The starting design was a 90-residue helical minibinder directed at mitochondrial glutaredoxin-2 from Elasmobranchii (sharks and rays).

Target sequence: MVACLWCTHVSTRLPSVRMGQLFTKLPEAQREAALHFIRNQVVQNCVVIFSKTYCPYCAKAKGIFEEIGANFKAIELDQRKDGDHIQNTLAELTGARTVPRVFVNGKCIGGASDTHKLHSSGKLLPLVLRCSPPCKWDDSYSLPRSH

Starting binder sequence: SELSEEEWQRLYEKMLRELDRAFEEEGLDDEDEDFMEDIQNQPQEIVDIAKLEAEKKTKEEIRREFREFSELLVRIIRAYARRKRRRRRQ

Predicted complex (target, then binder):
């Protein structure tokens, strides 16, 4: 038997509500897991770079942190089975789906150009130096409520 | 150097056209959507950073950097496609 409880959907009240809940729970469960993963990484590490191994500007962002002597945690989304879910959740949290997505001291500072701008203006290193893990999760990141 | 917004847009659009040509030549399609999106976002990054550094460079230096970056992205596209073809044979 290969009935996919996660994929079936019918329109009557009981089957429709229950099937809709199963389908919604699968995407919601994947989003909740991705959010918990993102939060854990961002709380535990002063610098987190959500990255893909083939993207040149991900490498540039890493190089900027190396230049200032800051440790960073890189999450290579293209090497994870859940990478798409994490990337979509980052888009929801930060307003952008692009990589790199860079967090410093619990807060998204943007992508490669944002990181470069902070670095070239001398503002990046102070942001890193103010960090003392566990970093505070930014409460302004609203989780979508359950459906 | 002070490139106009029109000149920046032409550099950007030329790069996008070169990427699209490489995608087509390699036969990438809807199943490669995430990869193509990631690559297609790179041209905006070089524009944004190059604008921050433009005062220190000549227009020819900027054009050379964009040409070199386009070539890099095309190499990445071809390497991706080669790996995809190897996986399909297995």
């Amino acid at each position: 038997m290969v009935a996919c409880l996660w994929c079936t959907h019918v329109s009557t009240r009981l089957p429709s509500v229950r099937m809709g809940q199963l389908f919604t729970k699968l995407p919601e469960a994947q989003r909740e897991a991705a959010l918990h993963f993102i939060r854990n990484q961002v709380v535990q590490n002063c610098v987190v770079i959500f990255s893909k191994t083939y993207c040149p500007y991900c490498a540039k962002a890493k190089g900027i942190f190396e230049e200032i002597g800051a440790n960073f945690k890189a999450i290579e989304l293209d090497q994870r089975k859940d990478g798409d879910h994490i990337q979509n959740t980052l888009a929801e949290l930060t307003g952008a789906r692009t990589v790199p997505r860079v967090f410093v001291n619990g807060k998204c500072i943007g992508g490669a150009s944002d990181t470069h701008k902070l670095h070239s203006s001398g503002k990046l290193l102070p942001l890193v130096l103010r960090c003392s893990p566990p970093c505070k999760w930014d409460d302004s990141y609203s989780l979508p409520r359950s459906h | 150097s002070e490139l106009s917004e029109e000149e920046w847009q032409r550099l950007y659009e030329k790069m996008l056209r070169e990427l699209d040509r490489a995608f087509e030549e390699e036969g990438l399609d809807d199943e490669d959507e995430d990869f193509m999106e990631d690559i297609q976002n790179q041209p905006q990054e070089i524009v944004d950073i190059a604008k921050l550094e433009a005062e220190k460079k000549t227009k020819e230096e900027i054009r050379r950097e964009f040409r070199e970056f386009s070539e890099l992205l095309v190499r990445i596209i071809r390497a991706y496609a080669r790996r995809k073809r190897r996986r399909r044979r297995q």

All structures and binding effects described here came from calculation, and none from measurement. The binder's second helix lay across the target, with one end near the target's Lys52, Tyr54, Asp84 and Arg97, its middle against Tyr57, and its other end at Ser113, His116 and Lys117. From the third helix, the binder's Phe69, Leu72, Leu73 and Ile76 gathered around the target's Pro56. Each design below was made from, and compared with, the running best, initially the starting design.

A79R replaced an alanine in the third helix that had no stable contact with the target. The predicted effect was strongly negative. The arginine made no lasting contact either, but the pose shifted and the binder's Gln42 lost its packing against the target's Tyr57. A long, charged side chain may have disturbed the arrangement of the binder's helices.

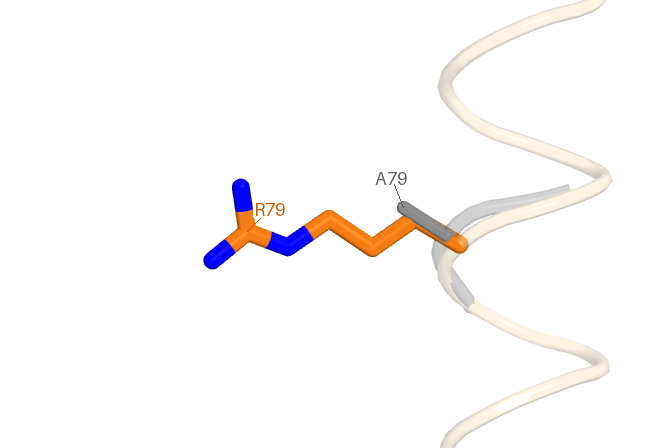
A79R, with no target residue near enough to be drawn; close-ups show the old side chain in gray, the new one in orange and target residues in blue. The close-ups each come from a single predicted structure, whose polar contacts are dashed; only those that persist from model to model count as bonds in the text.

L52Q changed a second-helix leucine that rested against the target's His116 and Lys117. This design came out ahead in the prediction and became the running best. Glutamine kept that packing and added a hydrogen bond to the backbone of the target's Ser113. Its amide probably suited this polar patch because it could bond where leucine could only touch.

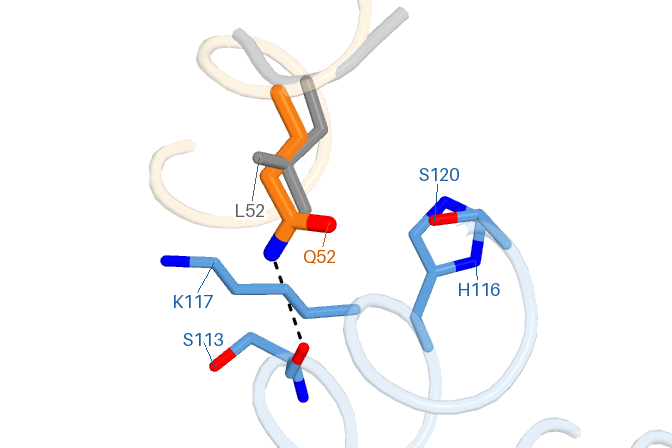
L52Q beside the target's Ser113, His116, Lys117 and Ser120.

F69W enlarged the third-helix ring that lay against the target's Pro56 and Tyr57. It fell far behind in the prediction. Tryptophan touched the same residues, and the binder even gained contacts with the target's Ala112 and His116, so the contacts did not explain the result. The larger ring may have fitted poorly between binder and target.

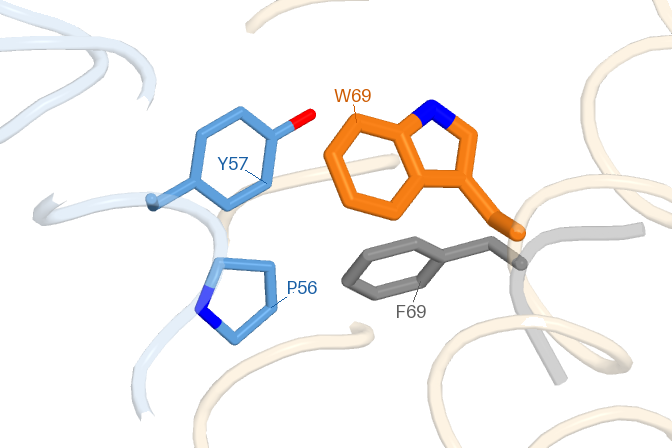
F69W with the target's Pro56 and Tyr57.

In the second helix, E45W replaced a glutamate that packed against the target's Tyr57 and hydrogen-bonded to the backbone of Ser113. The predicted effect was negative and large, and the binder could no longer be placed reliably on the target. A carboxylate is well suited to accepting hydrogen bonds from backbone amides. Tryptophan could not do so and may also have been too bulky for the site.

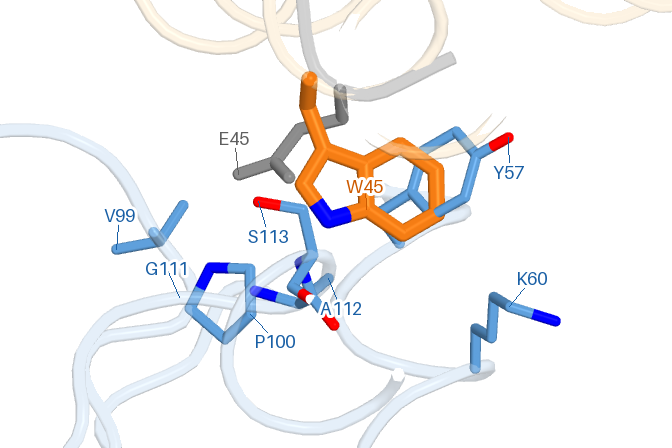
E45W laid onto the earlier design's pose, near the target's Tyr57, Val99, Pro100, Ala112 and Ser113.

Q52W exchanged the glutamine that bonded to the target's Ser113 backbone and leaned on His116 and Lys117. The design came out far behind in the prediction. Tryptophan retained Lys117 and hydrogen-bonded to the target's Ser120, but gave up Ser113 and His116, while the binder's Asp38 lost its bond to the target's Gln87. The rigid ring seemed unable to sit where the slimmer side chains had.

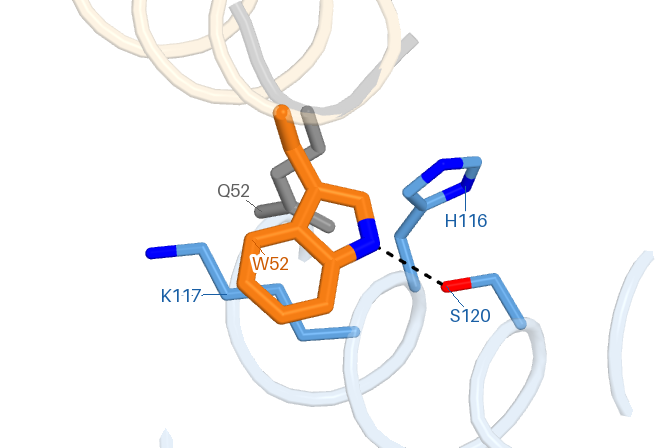
Q52W with the target's His116, Lys117 and Ser120, the old binder laid onto the new pose.

I76L altered the branching of a third-helix side chain in contact with the target's Pro56. Its predicted effect was negative. Leucine still reached Pro56, but the hydrogen bond between the binder's Asp38 and the target's Gln87 disappeared. A small change of shape at the proline may have been transmitted along the interface.

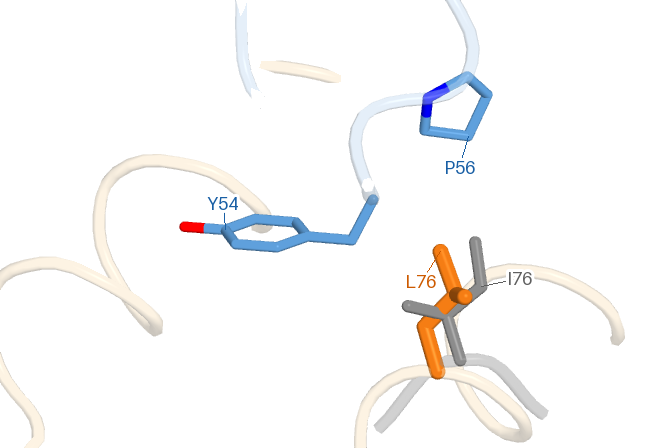
I76L near the target's Tyr54 and Pro56.

D34S removed a negative charge in the second helix that sat close to another, the target's Asp84. The predicted effect was positive, and the design took over as the running best, with L52Q retained. Serine hydrogen-bonded to both Asp84 and Lys52 of the target. The likely reason for the gain was that a neutral hydroxyl, able to donate and accept, turned repulsion into attraction.

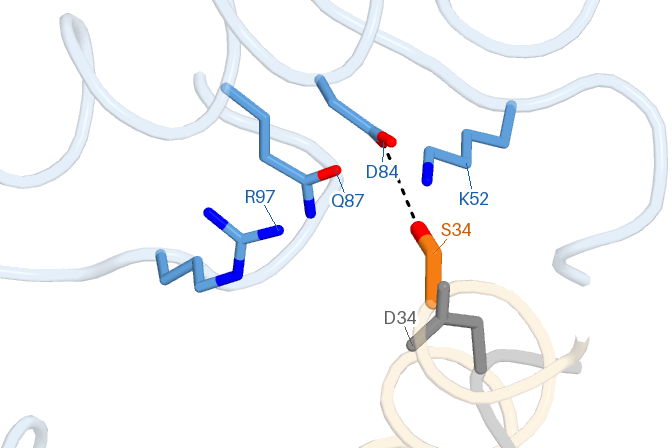
D34S among the target's Lys52, Asp84, Gln87 and Arg97.

L16K put a charge in place of a first-helix leucine that had no persistent contact with the target. This design came out behind in the prediction. Lysine also stayed clear of the target, and added packing elsewhere, on the target's Ala112 and His116, did not account for a decline. The leucine may have helped hold the binder's own helices together.

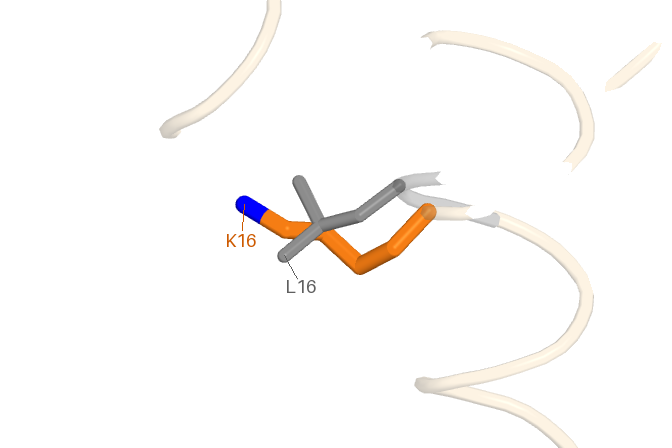
L16K, with no target residue close enough to be shown.

E37Y and I46Y were made together in the second helix, where Glu37 formed a salt bridge with the target's Arg97 and Ile46 packed against Tyr57. Their joint predicted effect was negative. The binder's Tyr37 lay against the target's Leu22, Arg97 and Thr98, and Tyr46 stayed on Tyr57. The pose shifted, bringing further contacts with the target's Leu22 and Val99. The extra packing perhaps failed to repay the lost salt bridge, although neither substitution was tested alone.

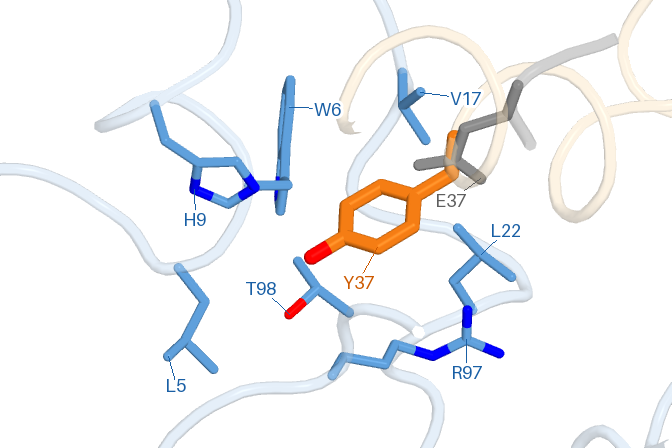
E37Y with nearby target residues, including Leu22, Arg97 and Thr98.

N41E and F69M changed a second-helix asparagine lying on the target's Thr98 and the phenylalanine against Pro56 and Tyr57. The pair finished far behind in the prediction. Glu41 still touched Thr98, whereas Met69 only grazed Tyr57. The binder's Gln42 lost its packing on Pro56 and Tyr57 and its bond to the Tyr57 backbone, despite gains elsewhere at the target's Ala112 and His116. The phenyl ring may have supported this cluster, but the new charge could also have contributed.

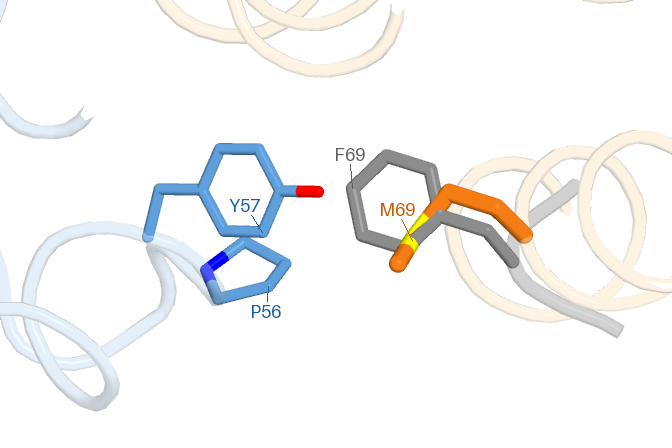
F69M beside the target's Pro56 and Tyr57.

I39L swapped the second-helix isoleucine on the target's Tyr54 for its isomer. The prediction was essentially unchanged, and the running best was kept. Leucine packed against the same ring, and the binder's Glu53 gained packing on the target's His116. Either branching pattern apparently fitted beside Tyr54.

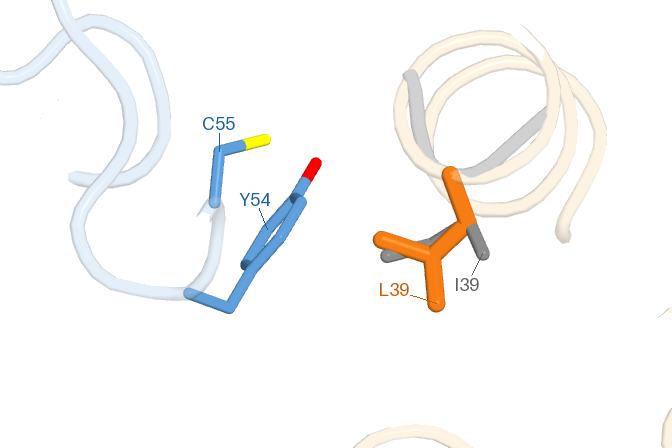
I39L next to the target's Tyr54 and Cys55.

D30E lengthened an acidic loop residue that had no regular contact with the target. The predicted effect was neutral, and the substitution was not retained. Glutamate likewise stayed off the target. Elsewhere, the binder's Glu53 picked up packing on the target's His116 and Ile49 lost touch with Lys60. Keeping the same charge away from the interface presumably changed little.

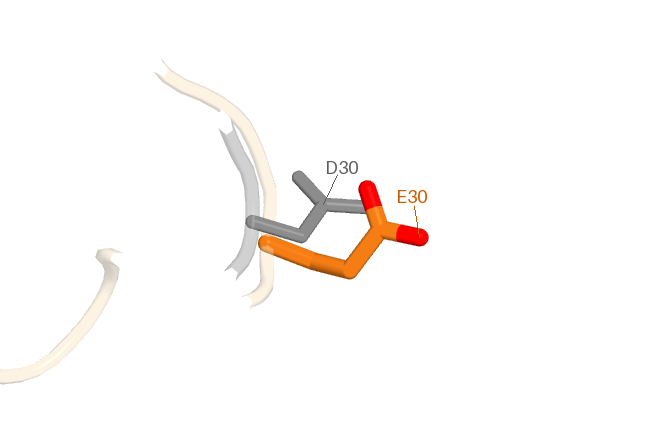
D30E, with no target residue within drawing range.

L72I rearranged another of the third-helix side chains that met the target's Pro56. The design fell behind in the prediction. Isoleucine hardly reached the proline, and new contacts from the binder's Gln52 and Glu53 to the target's His116 did not compensate. Branching nearer the backbone probably drew bulk away from the proline ring.

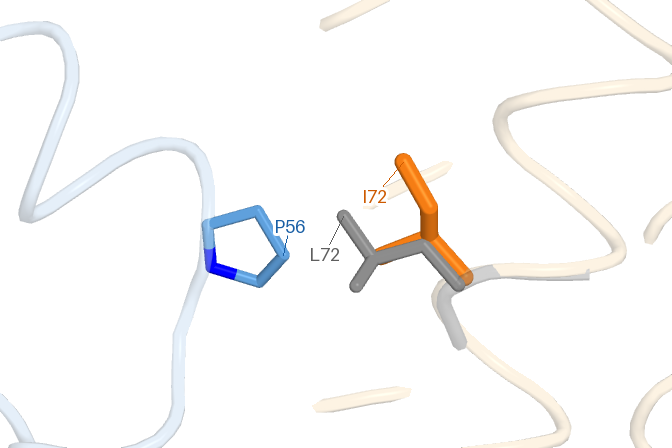
L72I and the target's Pro56.

E45Y was combined with Q52L. Both old residues hydrogen-bonded to the target's Ser113 backbone, with Glu45 also touching Tyr57 and Gln52 touching Lys117. The design came out level in the prediction and was not carried forward. Tyr45 packed against the target's Tyr57, Val99, Pro100, Ala112 and Ser113 and hydrogen-bonded to Thr98, while Leu52 kept only Lys117. Since leucine had earlier trailed glutamine at position 52, the tyrosine may have offset that loss. At the least, position 45 could accommodate a ring smaller than tryptophan's.

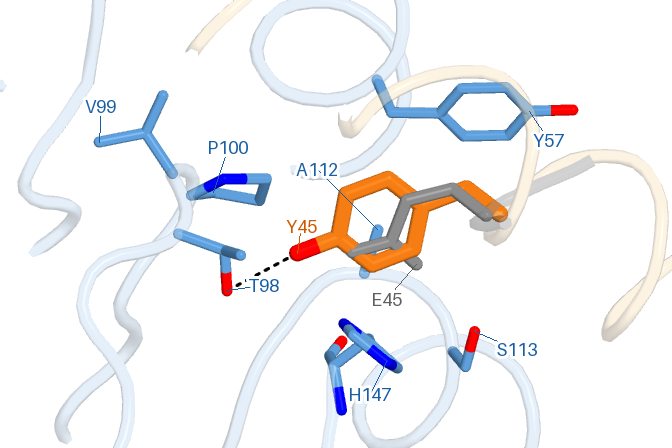
E45Y with target residues including Tyr57, Thr98, Val99, Pro100, Ala112 and Ser113.

I49N made a polar residue of the second-helix isoleucine that lay among the target's Tyr57, Lys60, Ser113 and His116. The predicted effect was sharply negative, and no dependable binding pose emerged. Isoleucine had probably served as a hydrophobic anchor. An amide enclosed there would have to shed water, perhaps without finding hydrogen-bond partners in return.

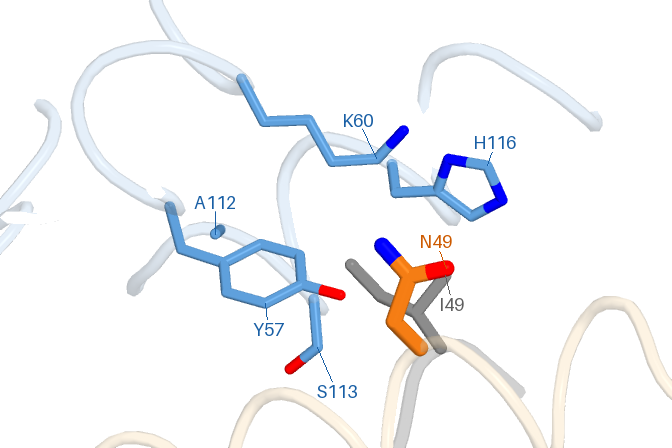
I49N laid onto the earlier design's pose, among the target's Tyr57, Lys60, Ala112, Ser113 and His116.

S34N and I46H replaced the serine bonded to the target's Lys52 and Asp84 and the isoleucine resting on Tyr57. Together they came out ahead in the prediction, giving a new running best. Asn34 bonded to Asp84 but not Lys52, and His46 both packed against and hydrogen-bonded to Tyr57. The binder's Gln42 and Glu45 gained bonds to the target backbone at Val99 and Ala112, respectively, and Ile49 traded Lys60 for Ala112. The second helix seemed more closely seated, although the credit could not be divided between the substitutions.

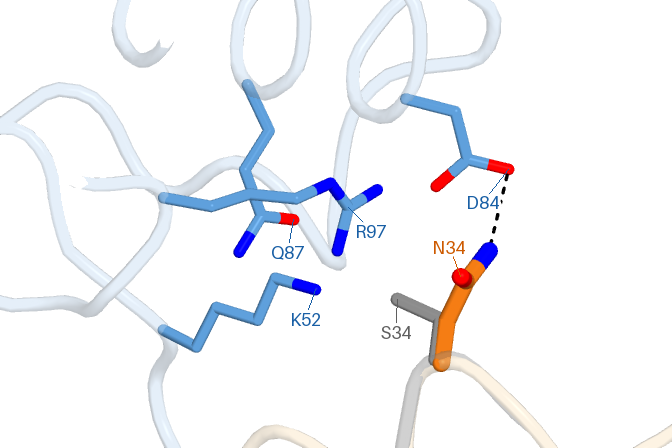
S34N with the target's Lys52, Asp84, Gln87 and Arg97.

Q42V shortened the second-helix glutamine that packed against the target's Cys55, Pro56 and Tyr57 and bonded to the backbone of Tyr57 and Val99. This design dropped far behind in the prediction, and its position on the target became uncertain. Valine had neither the reach nor the amide to bridge these stretches of backbone, which suggested that the bridge had helped locate the whole helix.

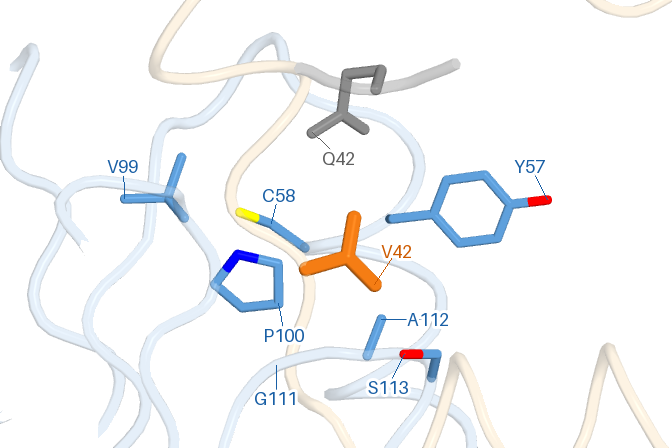
Q42V laid onto the earlier design's pose, near the target's Tyr57, Cys58, Val99 and Pro100.

I39V trimmed the isoleucine that touched the target's Tyr54. It made no appreciable difference to the prediction, and the running best stood. Valine had no stable contact with the target, so this packing appeared dispensable, perhaps because the binder's Phe35 and Asp38 also lay against Tyr54.

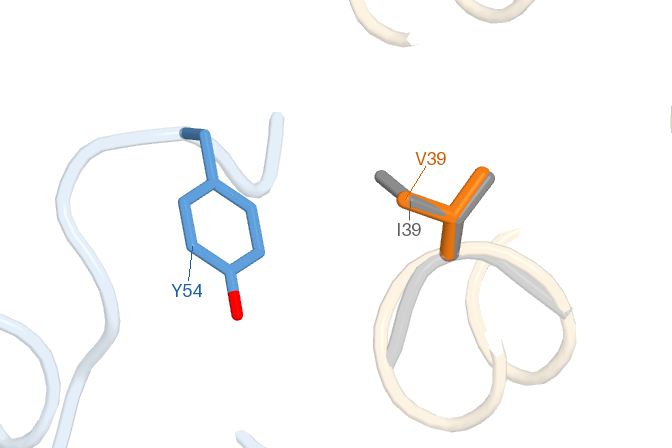
I39V near the target's Tyr54.

The best design overall differed from the start by D34N (reached through serine), I46H and L52Q. It came out far ahead of the starting design in the prediction, and its interface was modelled with confidence.

Final binder sequence: SELSEEEWQRLYEKMLRELDRAFEEEGLDDEDENFMEDIQNQPQEHVDIAKQEAEKKTKEEIRREFREFSELLVRIIRAYARRKRRRRRQ

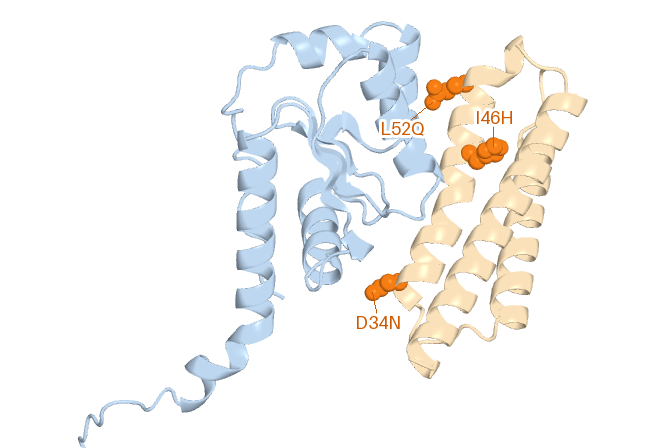
The final complex, with the target in pale blue, the binder in pale orange and side chains that differ from the start as orange spheres.

Against this target, the predictions favored a helix anchored by the binder's Gln42, whose amide bridged the target backbone at Tyr57 and Val99, and by hydrophobic Ile49 between the target's Tyr57 and His116. Between them, the binder's Glu45 bonded to the target's Ala112 and Ser113, with tyrosine a possible alternative, and His46 offered Tyr57 both packing and a hydrogen bond, although its benefit was seen only alongside Asn34. Near the ends of this helix, neutral polar side chains were preferred: serine or asparagine at position 34, facing the target's Asp84, and glutamine at 52. The binder's Glu37 and Asp38 kept their salt bridges to the target's Arg97 and Lys52, though neither was tested alone. Around the target's Pro56, hydrophobic shape mattered, and the binder's Phe69, Leu72 and Ile76 were favored over the replacements tried. Position 39 tolerated isoleucine, leucine or valine. The predictions argued against an acid beside the target's Asp84 and, in the binder, against tryptophan at 45, 52 or 69, valine at 42, asparagine at 49, and positive charges at 16 or 79, even though those last positions lay outside the interface.